# Mutating a minibinder against a cupin

The target is a cupin from Gammaproteobacteria.

Target sequence: MNLSVENLAQVFAVLKPDLSVQQVVNEPSLYADLDKNYAGFKDHVLIAVHDFTQDWPTWECHPAGDEIVVLLAGHCEFILKTDSGDQSLLLDQQGSYVVVPKGIWHTAKIATSAKVLFITPGENTQNAEQPESR

Starting binder: MTREEKRERIRELKEEIEELAELITYIQENGPPEEYESRFEGKGMTPRFLGQLYYRKDKEADELEEELQ

Here is the predicted structure of the unmutated complex.
């Protein structure tokens, strides 16, 4: 076994149901490979870092579990569609985080830039330009 | 869809996937391009969103290929 230091923006981590970790390179086919190689990602968690310089073009939701979203640099505004309306949550301090509950549609607004860590139960992740809020 | 329409759609999806892979790789190496492909224009020119789009197109192509067997 070769132990190495990796960067989560380039090499993602998959936490498997047995709590072992598989490292996966962030290449163009990544999400297709995750679906094919991990039995639809049932009970798996993806740990990844992404950089953003523009508002998200879509909303997402993760029906299989809660997502943790951590600001590592910059700042961003997450918007969550709740039963009581859209809730705006500003992440503006390094280490600030939000728990996005399972099934909650969310998007982000990026005024300048943000580096964000995602800890995501990825099974059946959905995307939409305009989700149904009711 | 007819069988020929399915074959045409698969061809389009494969072309789009190849373009997405090239764009993602470019962005990972160089950052967002100053000029960009009109087909994938819009907010969120990031490997994350383009990779998710790749996945959806790849899955659609696989499903159509299964229907043609």
């Amino acid at each position: 076994m070769n132990l190495s230091v990796e960067n989560l923006a380039q090499v993602f981590a998959v936490l498997k149901p047995d709590l072992s970790v598989q490292q996966v390179v962030n290449e163009p086919s990544l999400y297709a490979d995750l679906d094919k190689n991990y039995a639809g990602f049932k009970d798996h968690v993806l740990i990844a870092v992404h950089d953003f310089t523009q508002d998200w073009p879509t909303w997402e939701c993760h029906p299989a579990g809660d997502e943790i979203v951590v600001l590592l640099a910059g700042h961003c505004e997450f918007i969550l569609k709740t039963d009581s309306g859209d809730q705006s949550l500003l992440l503006d301090q390094q280490g600030s985080y939000v728990v996005v509950p399972k099934g909650i549609w969310h998007t982000a607004k990026i005024a300048t830039s943000a580096k964000v860590l995602f800890i995501t139960p990825g099974e059946n992740t959905q995307n939409a330009e305009q989700p149904e809020s009711r | 869809m007819t069988r020929e329409e399915k074959r045409e759609r698969i061809r389009e999806l494969k072309e789009e996937i190849e373009e997405l892979a090239e764009l993602i790789t470019y962005i990972q190496e160089n950052g967002p391009p100053e000029e960009y492909e009109s087909r994938f224009e819009g907010k969120g020119m990031t490997p994350r969103f383009l990779g998710q789009l790749y996945y959806r197109k790849d899955k659609e192509a696989d499903e159509l290929e299964e229907e043609l067997q």

Every structure here was predicted and every effect was judged from a computed assessment of the interface, so nothing was measured.

## Round 1: Thr46 to Leu

Mutating the binder's loop residue Thr46 to Leu left predicted binding essentially unchanged. Threonine had rested against the target's Phe52, and the larger leucine also reached Gln54 and Trp56.

Nearby, binder Arg48 gained a hydrogen bond to target His50, and binder Gln52 gained one to target Asn127. However, Arg48 lost contact with target Trp56, as did binder Phe49 with target Phe52. These gains and losses may have cancelled out. The starting design remained the template, the best design so far and the basis for the next mutation.

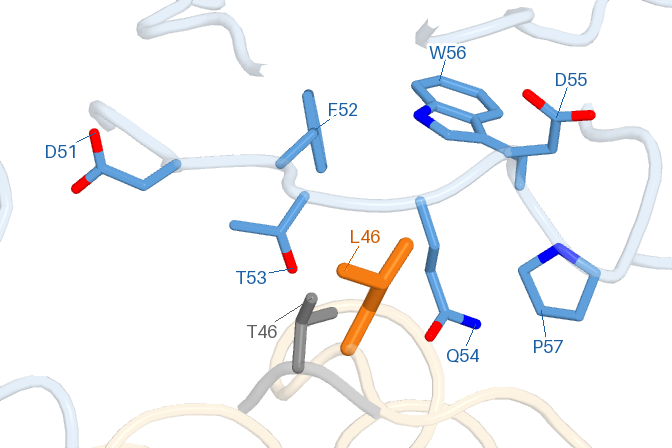
Binder Thr46 to Leu, with the old side chain in gray, the new one in orange, and target residues including Phe52, Gln54 and Trp56 in blue. These views use one predicted model apiece and draw its polar contacts as dashes; the discussion ignores those that don't recur across predictions.

## Round 2: Arg48 to Ser

Arg48 to Ser, in the binder's second helix, was predicted to diminish binding. Arginine had lain against the target's His50, Phe52 and Trp56 while forming a salt bridge with Glu60. Serine still touched His50 and made a hydrogen bond to target Tyr31, but gave up the rest. A short, neutral side chain probably could not replace both the reach and the charge, and arginine stayed.

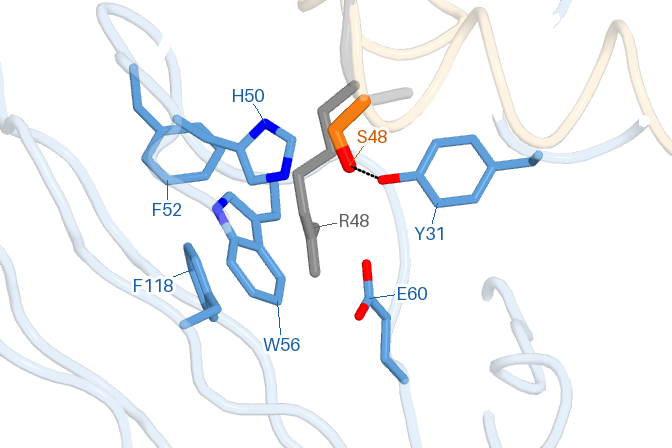
Binder Arg48 to Ser among target Tyr31, His50, Phe52, Trp56 and Glu60.

## Round 3: Met45 to Ser and Arg48 to Asn

A binder carrying Met45 to Ser and Arg48 to Asn scored far below the template and was dropped. It could not be placed reliably on the target, so only the old contacts offer clues. Met45, in the loop, had merely grazed target Gln54, whereas Arg48 had supplied aromatic contacts and the salt bridge. Losing arginine is the likelier cause, although the pair does not separate the effects.

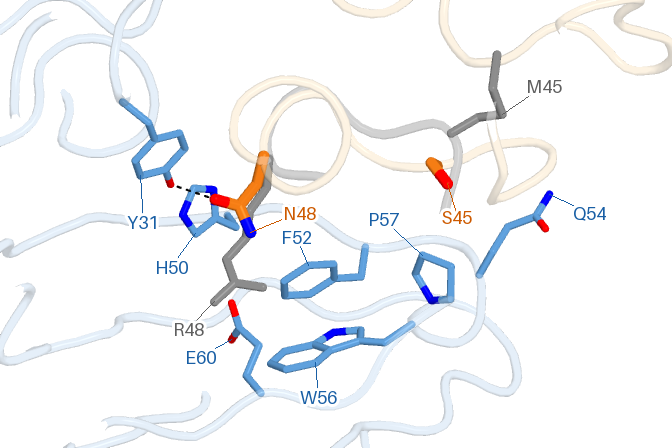
Binder Met45 to Ser and Arg48 to Asn, with target His50, Phe52, Gln54, Trp56 and Glu60.

## Round 4: Arg56 to Val

The predicted effect of Arg56 to Val, in the binder's second helix, was neutral. This arginine had only brushed target Asn127, and valine made no consistent contact. The position seemed too peripheral for its charge to matter much, and the template was unchanged.

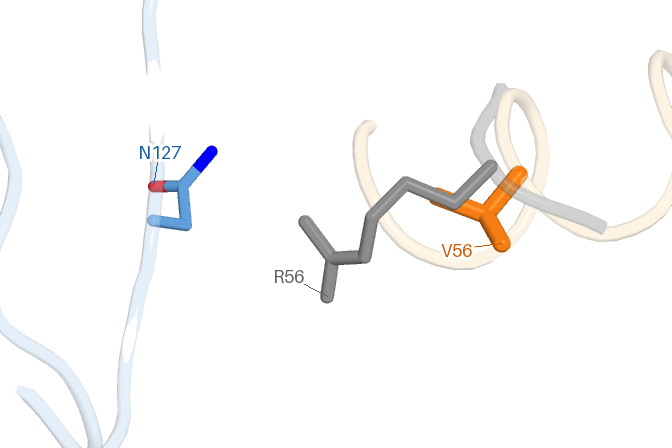
Binder Arg56 to Val near target Asn127.

## Round 5: Arg48 to Ser and Asp58 to Phe

With Arg48 to Ser and Asp58 to Phe in its second helix, the binder heavily underperformed the template in silico. The model gave no dependable arrangement for the complex, and neither mutation was kept.

Asp58 had touched target Ala32 and formed a salt bridge with target Lys36, which phenylalanine cannot do. The drop exceeded that for Arg48 to Ser alone, suggesting that the lost charge or added bulk at position 58 compounded the damage.

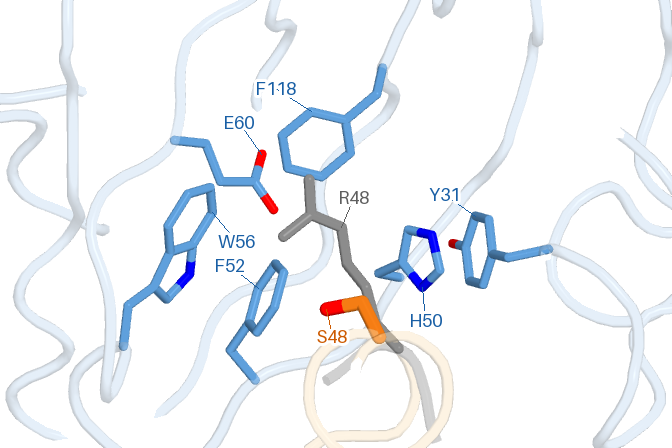
Binder Arg48 to Ser, with the variant overlaid on the template's pose beside target His50, Phe52, Trp56 and Glu60.

## Round 6: Gln28 to Leu

Gln28 to Leu, in the binder's first helix, scored level with the template. Glutamine had made a hydrogen bond to the backbone of target Asn26, while leucine simply leaned against that residue. Trading a polar interaction for packing appeared to be an even exchange, so the template stood.

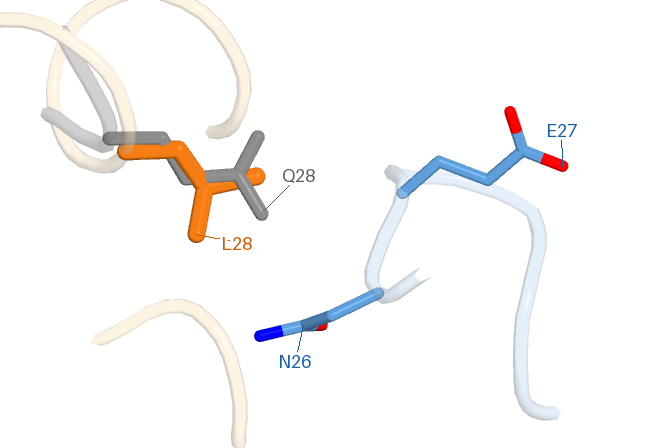
Binder Gln28 to Leu beside target Asn26 and Glu27.

## Round 7: Ala21 to Trp

Changing Ala21 to Trp, also in the binder's first helix, made little difference to predicted binding. Alanine had sat against target Pro28, and tryptophan extended the contact to Ser29. There was apparently room for a large ring but little reward for it. Alanine was retained.

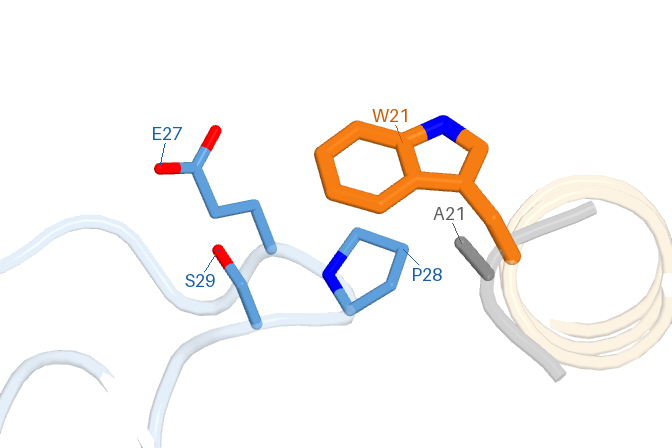
Binder Ala21 to Trp alongside target Glu27, Pro28 and Ser29.

## Round 8: Arg48 to Ile and Phe49 to Ile

Together, Arg48 to Ile and Phe49 to Ile were expected to give a much weaker binder. These second-helix neighbors had both contacted target Phe52 and Trp56, with Phe49 also reaching Pro57 and Arg48 pairing with Glu60.

The variant's position on the target was uncertain, and it was set aside. Isoleucine has neither a charge nor a flat ring, so hydrophobicity alone may be insufficient for this patch.

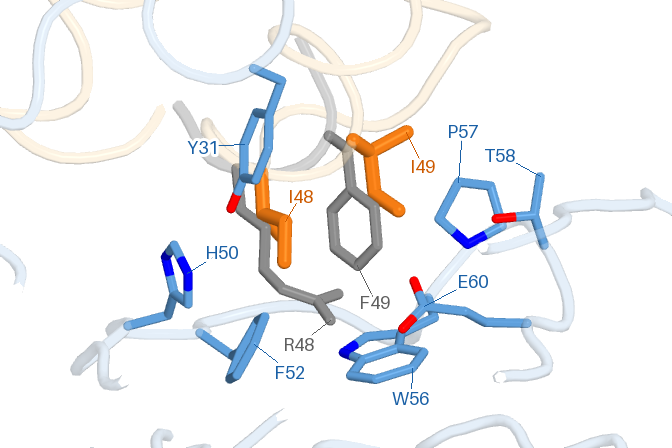
Binder Arg48 to Ile and Phe49 to Ile, with target His50, Phe52, Trp56, Pro57 and Glu60.

## Round 9: Tyr55 to Trp

Tyr55 to Trp, in the binder's second helix, matched the template in silico. Both rings lay against target Tyr31, Ala32 and Asp35, and both formed a hydrogen bond to Asp35. Tryptophan's ring NH can donate a hydrogen bond much as tyrosine's hydroxyl does, which may explain the tie. The mutation was not adopted.

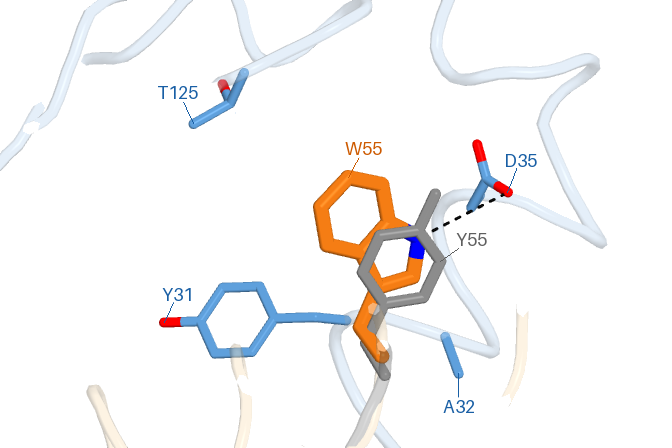
Binder Tyr55 to Trp beside target Tyr31, Ala32 and Asp35.

## Round 10: Phe49 to Ala and Tyr54 to Leu

For Phe49 to Ala combined with Tyr54 to Leu, the predicted effect was strongly negative. These binder rings had covered separate patches of the target: Phe49 met Phe52, Trp56 and Pro57, while Tyr54 met Pro28, Ser29 and Ala32.

No trustworthy placement emerged for the variant, which was discarded. Shrinking both side chains plausibly loosened the second helix's hold on both patches, but each mutation's share is unknown.

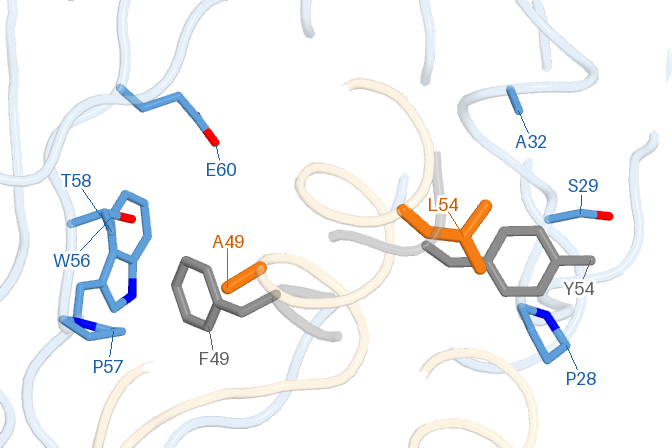
Binder Phe49 to Ala and Tyr54 to Leu, with target Pro28, Ser29, Ala32, Trp56 and Pro57.

## Round 11: Arg48 to Lys

Mutating the binder's Arg48 to Lys was predicted to boost binding. Like arginine, lysine ran along target His50, Phe52 and Trp56 and formed a salt bridge with Glu60. The unchanged contacts do not explain the gain, though a flexible chain with a smaller charged tip might fit more easily among the rings. Lys48 became part of the template.

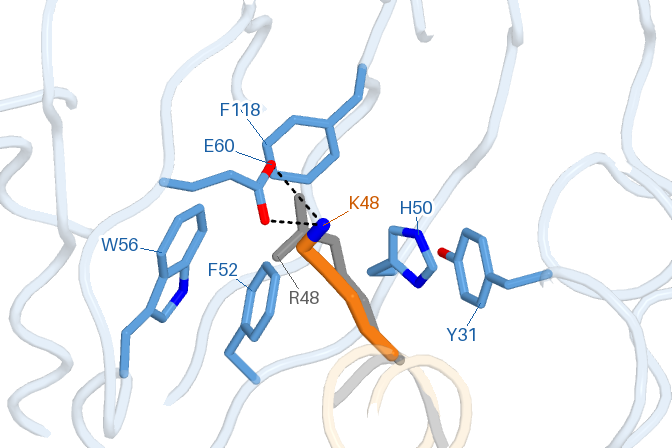
Binder Arg48 to Lys among target His50, Phe52, Trp56 and Glu60.

## Round 12: Thr46 to Asn

Thr46 to Asn, in the binder's loop, outperformed the new template in silico. Asparagine preserved threonine's contact with target Phe52 and added a hydrogen bond to the backbone of target Asp51. Its amide may have helped fasten the loop to that strand of the target. Asn46 was carried forward with Lys48.

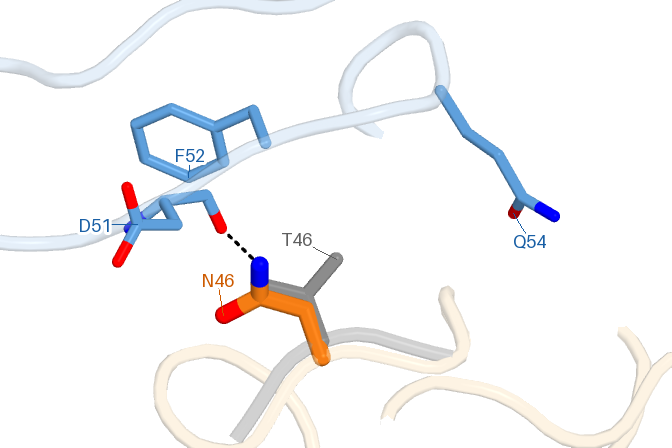
Binder Thr46 to Asn next to target Asp51, Phe52 and Gln54.

## Round 13: Gln28 to Leu and Tyr55 to Ala

The binder with Gln28 to Leu and Tyr55 to Ala scored above the template. Leu28 again replaced the hydrogen bond to target Asn26 with packing. Ala55 still touched target Tyr31 and Ala32 but lost tyrosine's packing and hydrogen bond with Asp35.

These contacts offer no obvious reason for a gain. Perhaps a small residue let the binder's helix settle more comfortably against the target's. Leu28 had been neutral alone, but on an earlier template, and Ala55 was not tested separately, so the credit belongs to the pair. Both joined the template.

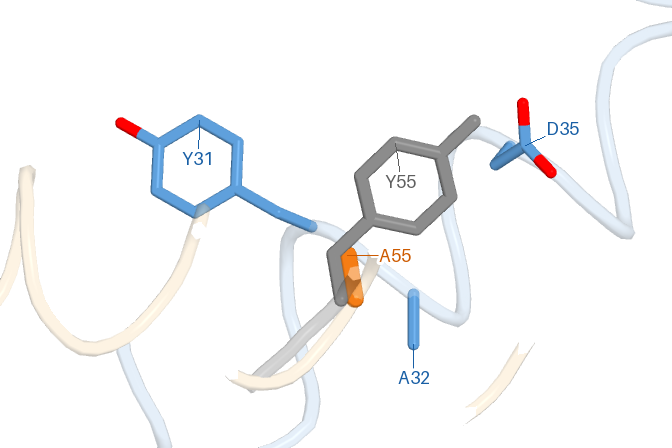
Binder Tyr55 to Ala beside target Tyr31, Ala32 and Asp35.

## Round 14: Gly44 to Ser

Gly44 to Ser, in the binder's loop, had no appreciable predicted effect. Glycine had skimmed target Gln54 and Pro57, and serine made firmer contact with Pro57. So small an addition probably counted for little, and the template kept glycine.

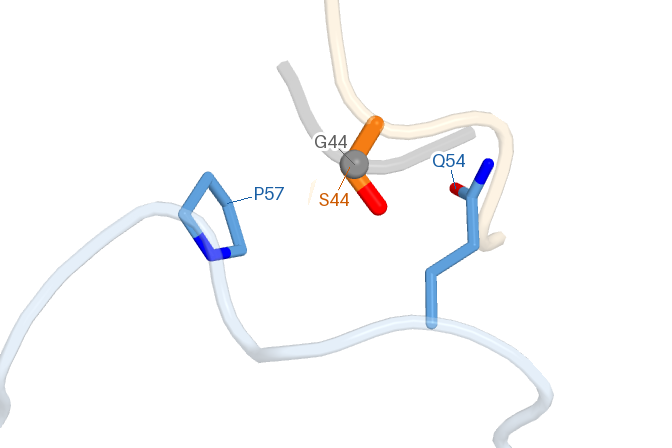
Binder Gly44 to Ser near target Gln54 and Pro57.

## Round 15: Lys48 to Ile

Changing the binder's Lys48 to Ile was predicted to diminish binding sharply. On the target, isoleucine retained His50 and Phe52 and picked up Tyr31, but lost Trp56 and the salt bridge to Glu60. A new hydrogen bond from the backbone of binder Met45 to target Gln54 did not make up the difference.

This single mutation supported the inference that position 48 needs length and positive charge. Lysine stayed.

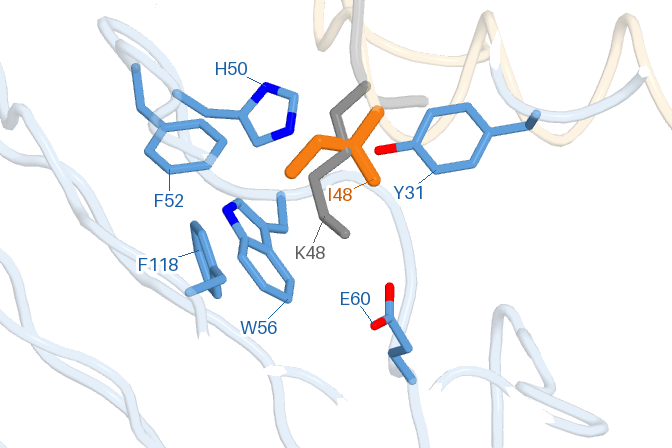
Binder Lys48 to Ile among target Tyr31, His50, Phe52, Trp56 and Glu60.

## Round 16: Asn46 to Thr

Reverting the binder's Asn46 to Thr scored about the same as the template. Threonine maintained contact with target Phe52 but lacked the hydrogen bond to the backbone of target Asp51.

That tempers round 12: asparagine's advantage may have been marginal, or may have depended on the residues then at binder positions 28 and 55. With nothing gained by reverting, Asn46 remained.

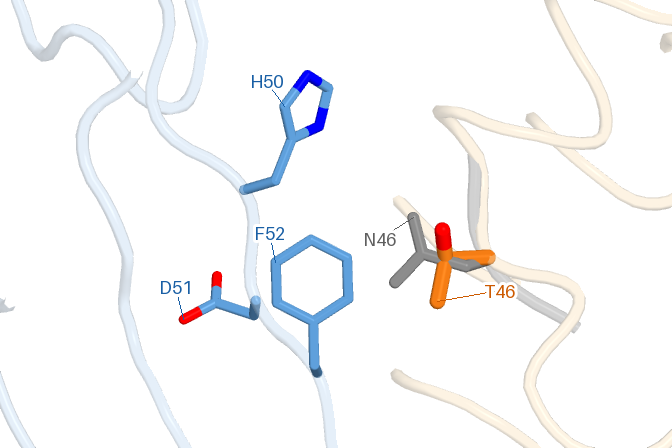
Binder Asn46 to Thr next to target His50, Asp51 and Phe52.

## Round 17: Asn46 to Ser and Lys48 to Gln

The binder combining Asn46 to Ser with Lys48 to Gln underperformed the template in silico. Ser46 lost the hydrogen bond to target Asp51 and hardly reached Phe52. Gln48 still met target His50 and Phe52, but no longer Trp56 or Glu60.

Given the tolerance seen at position 46, losing lysine is the more plausible cause, though serine may have contributed. Neither mutation was kept.

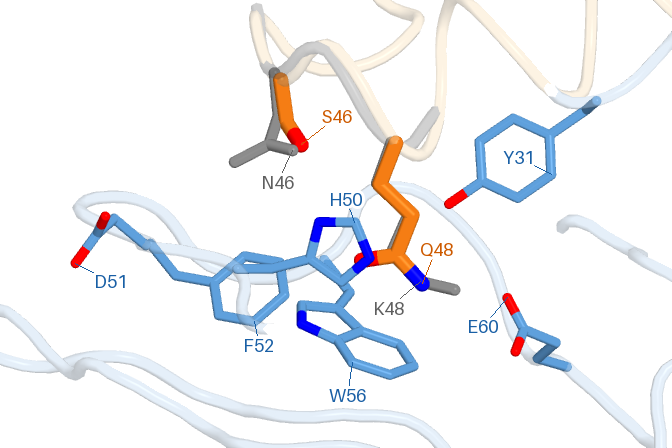
Binder Asn46 to Ser and Lys48 to Gln, with target His50, Asp51, Phe52, Trp56 and Glu60.

## The resulting design

The best design overall came from round 13 and carried Gln28 to Leu, Thr46 to Asn, Arg48 to Lys and Tyr55 to Ala. It was expected to be a much stronger binder than the starting design, and its interface was predicted with confidence.

Final binder: MTREEKRERIRELKEEIEELAELITYILENGPPEEYESRFEGKGMNPKFLGQLYARKDKEADELEEELQ

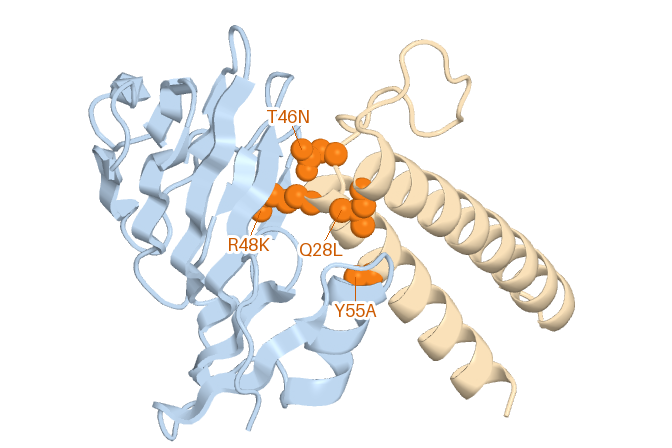
The whole final complex, with the target in pale blue, the binder in pale orange, and the side chains that differ from the start as orange spheres.

## What this target wants from a binder

Above all, the predictions favor a long, positively charged side chain at binder position 48, lying along target His50, Phe52 and Trp56 and pairing with Glu60. Lysine did best, followed by arginine.

They also favor keeping the binder's aromatic Phe49 against target Phe52, Trp56 and Pro57, its Tyr54 against target Pro28, Ser29 and Ala32, and its acidic Asp58 opposite target Lys36. That evidence comes only from paired mutations. Binder Ile24 on target Pro28, binder Gln52 hydrogen-bonded to target Glu60, and binder Asp62 paired with target Lys36 also belong to the modelled interface, but were never varied.

Elsewhere there is more latitude. Asparagine at binder position 46 can reach the target's backbone, though its predicted advantage was inconsistent, and hydrophobic Leu28 with small Ala55 was favored as a pair. Extra bulk at binder positions 21, 44 and 55 brought no predicted benefit. The changes to avoid, by these predictions, are placing an uncharged residue at binder position 48 and removing the rings at 49 and 54 together.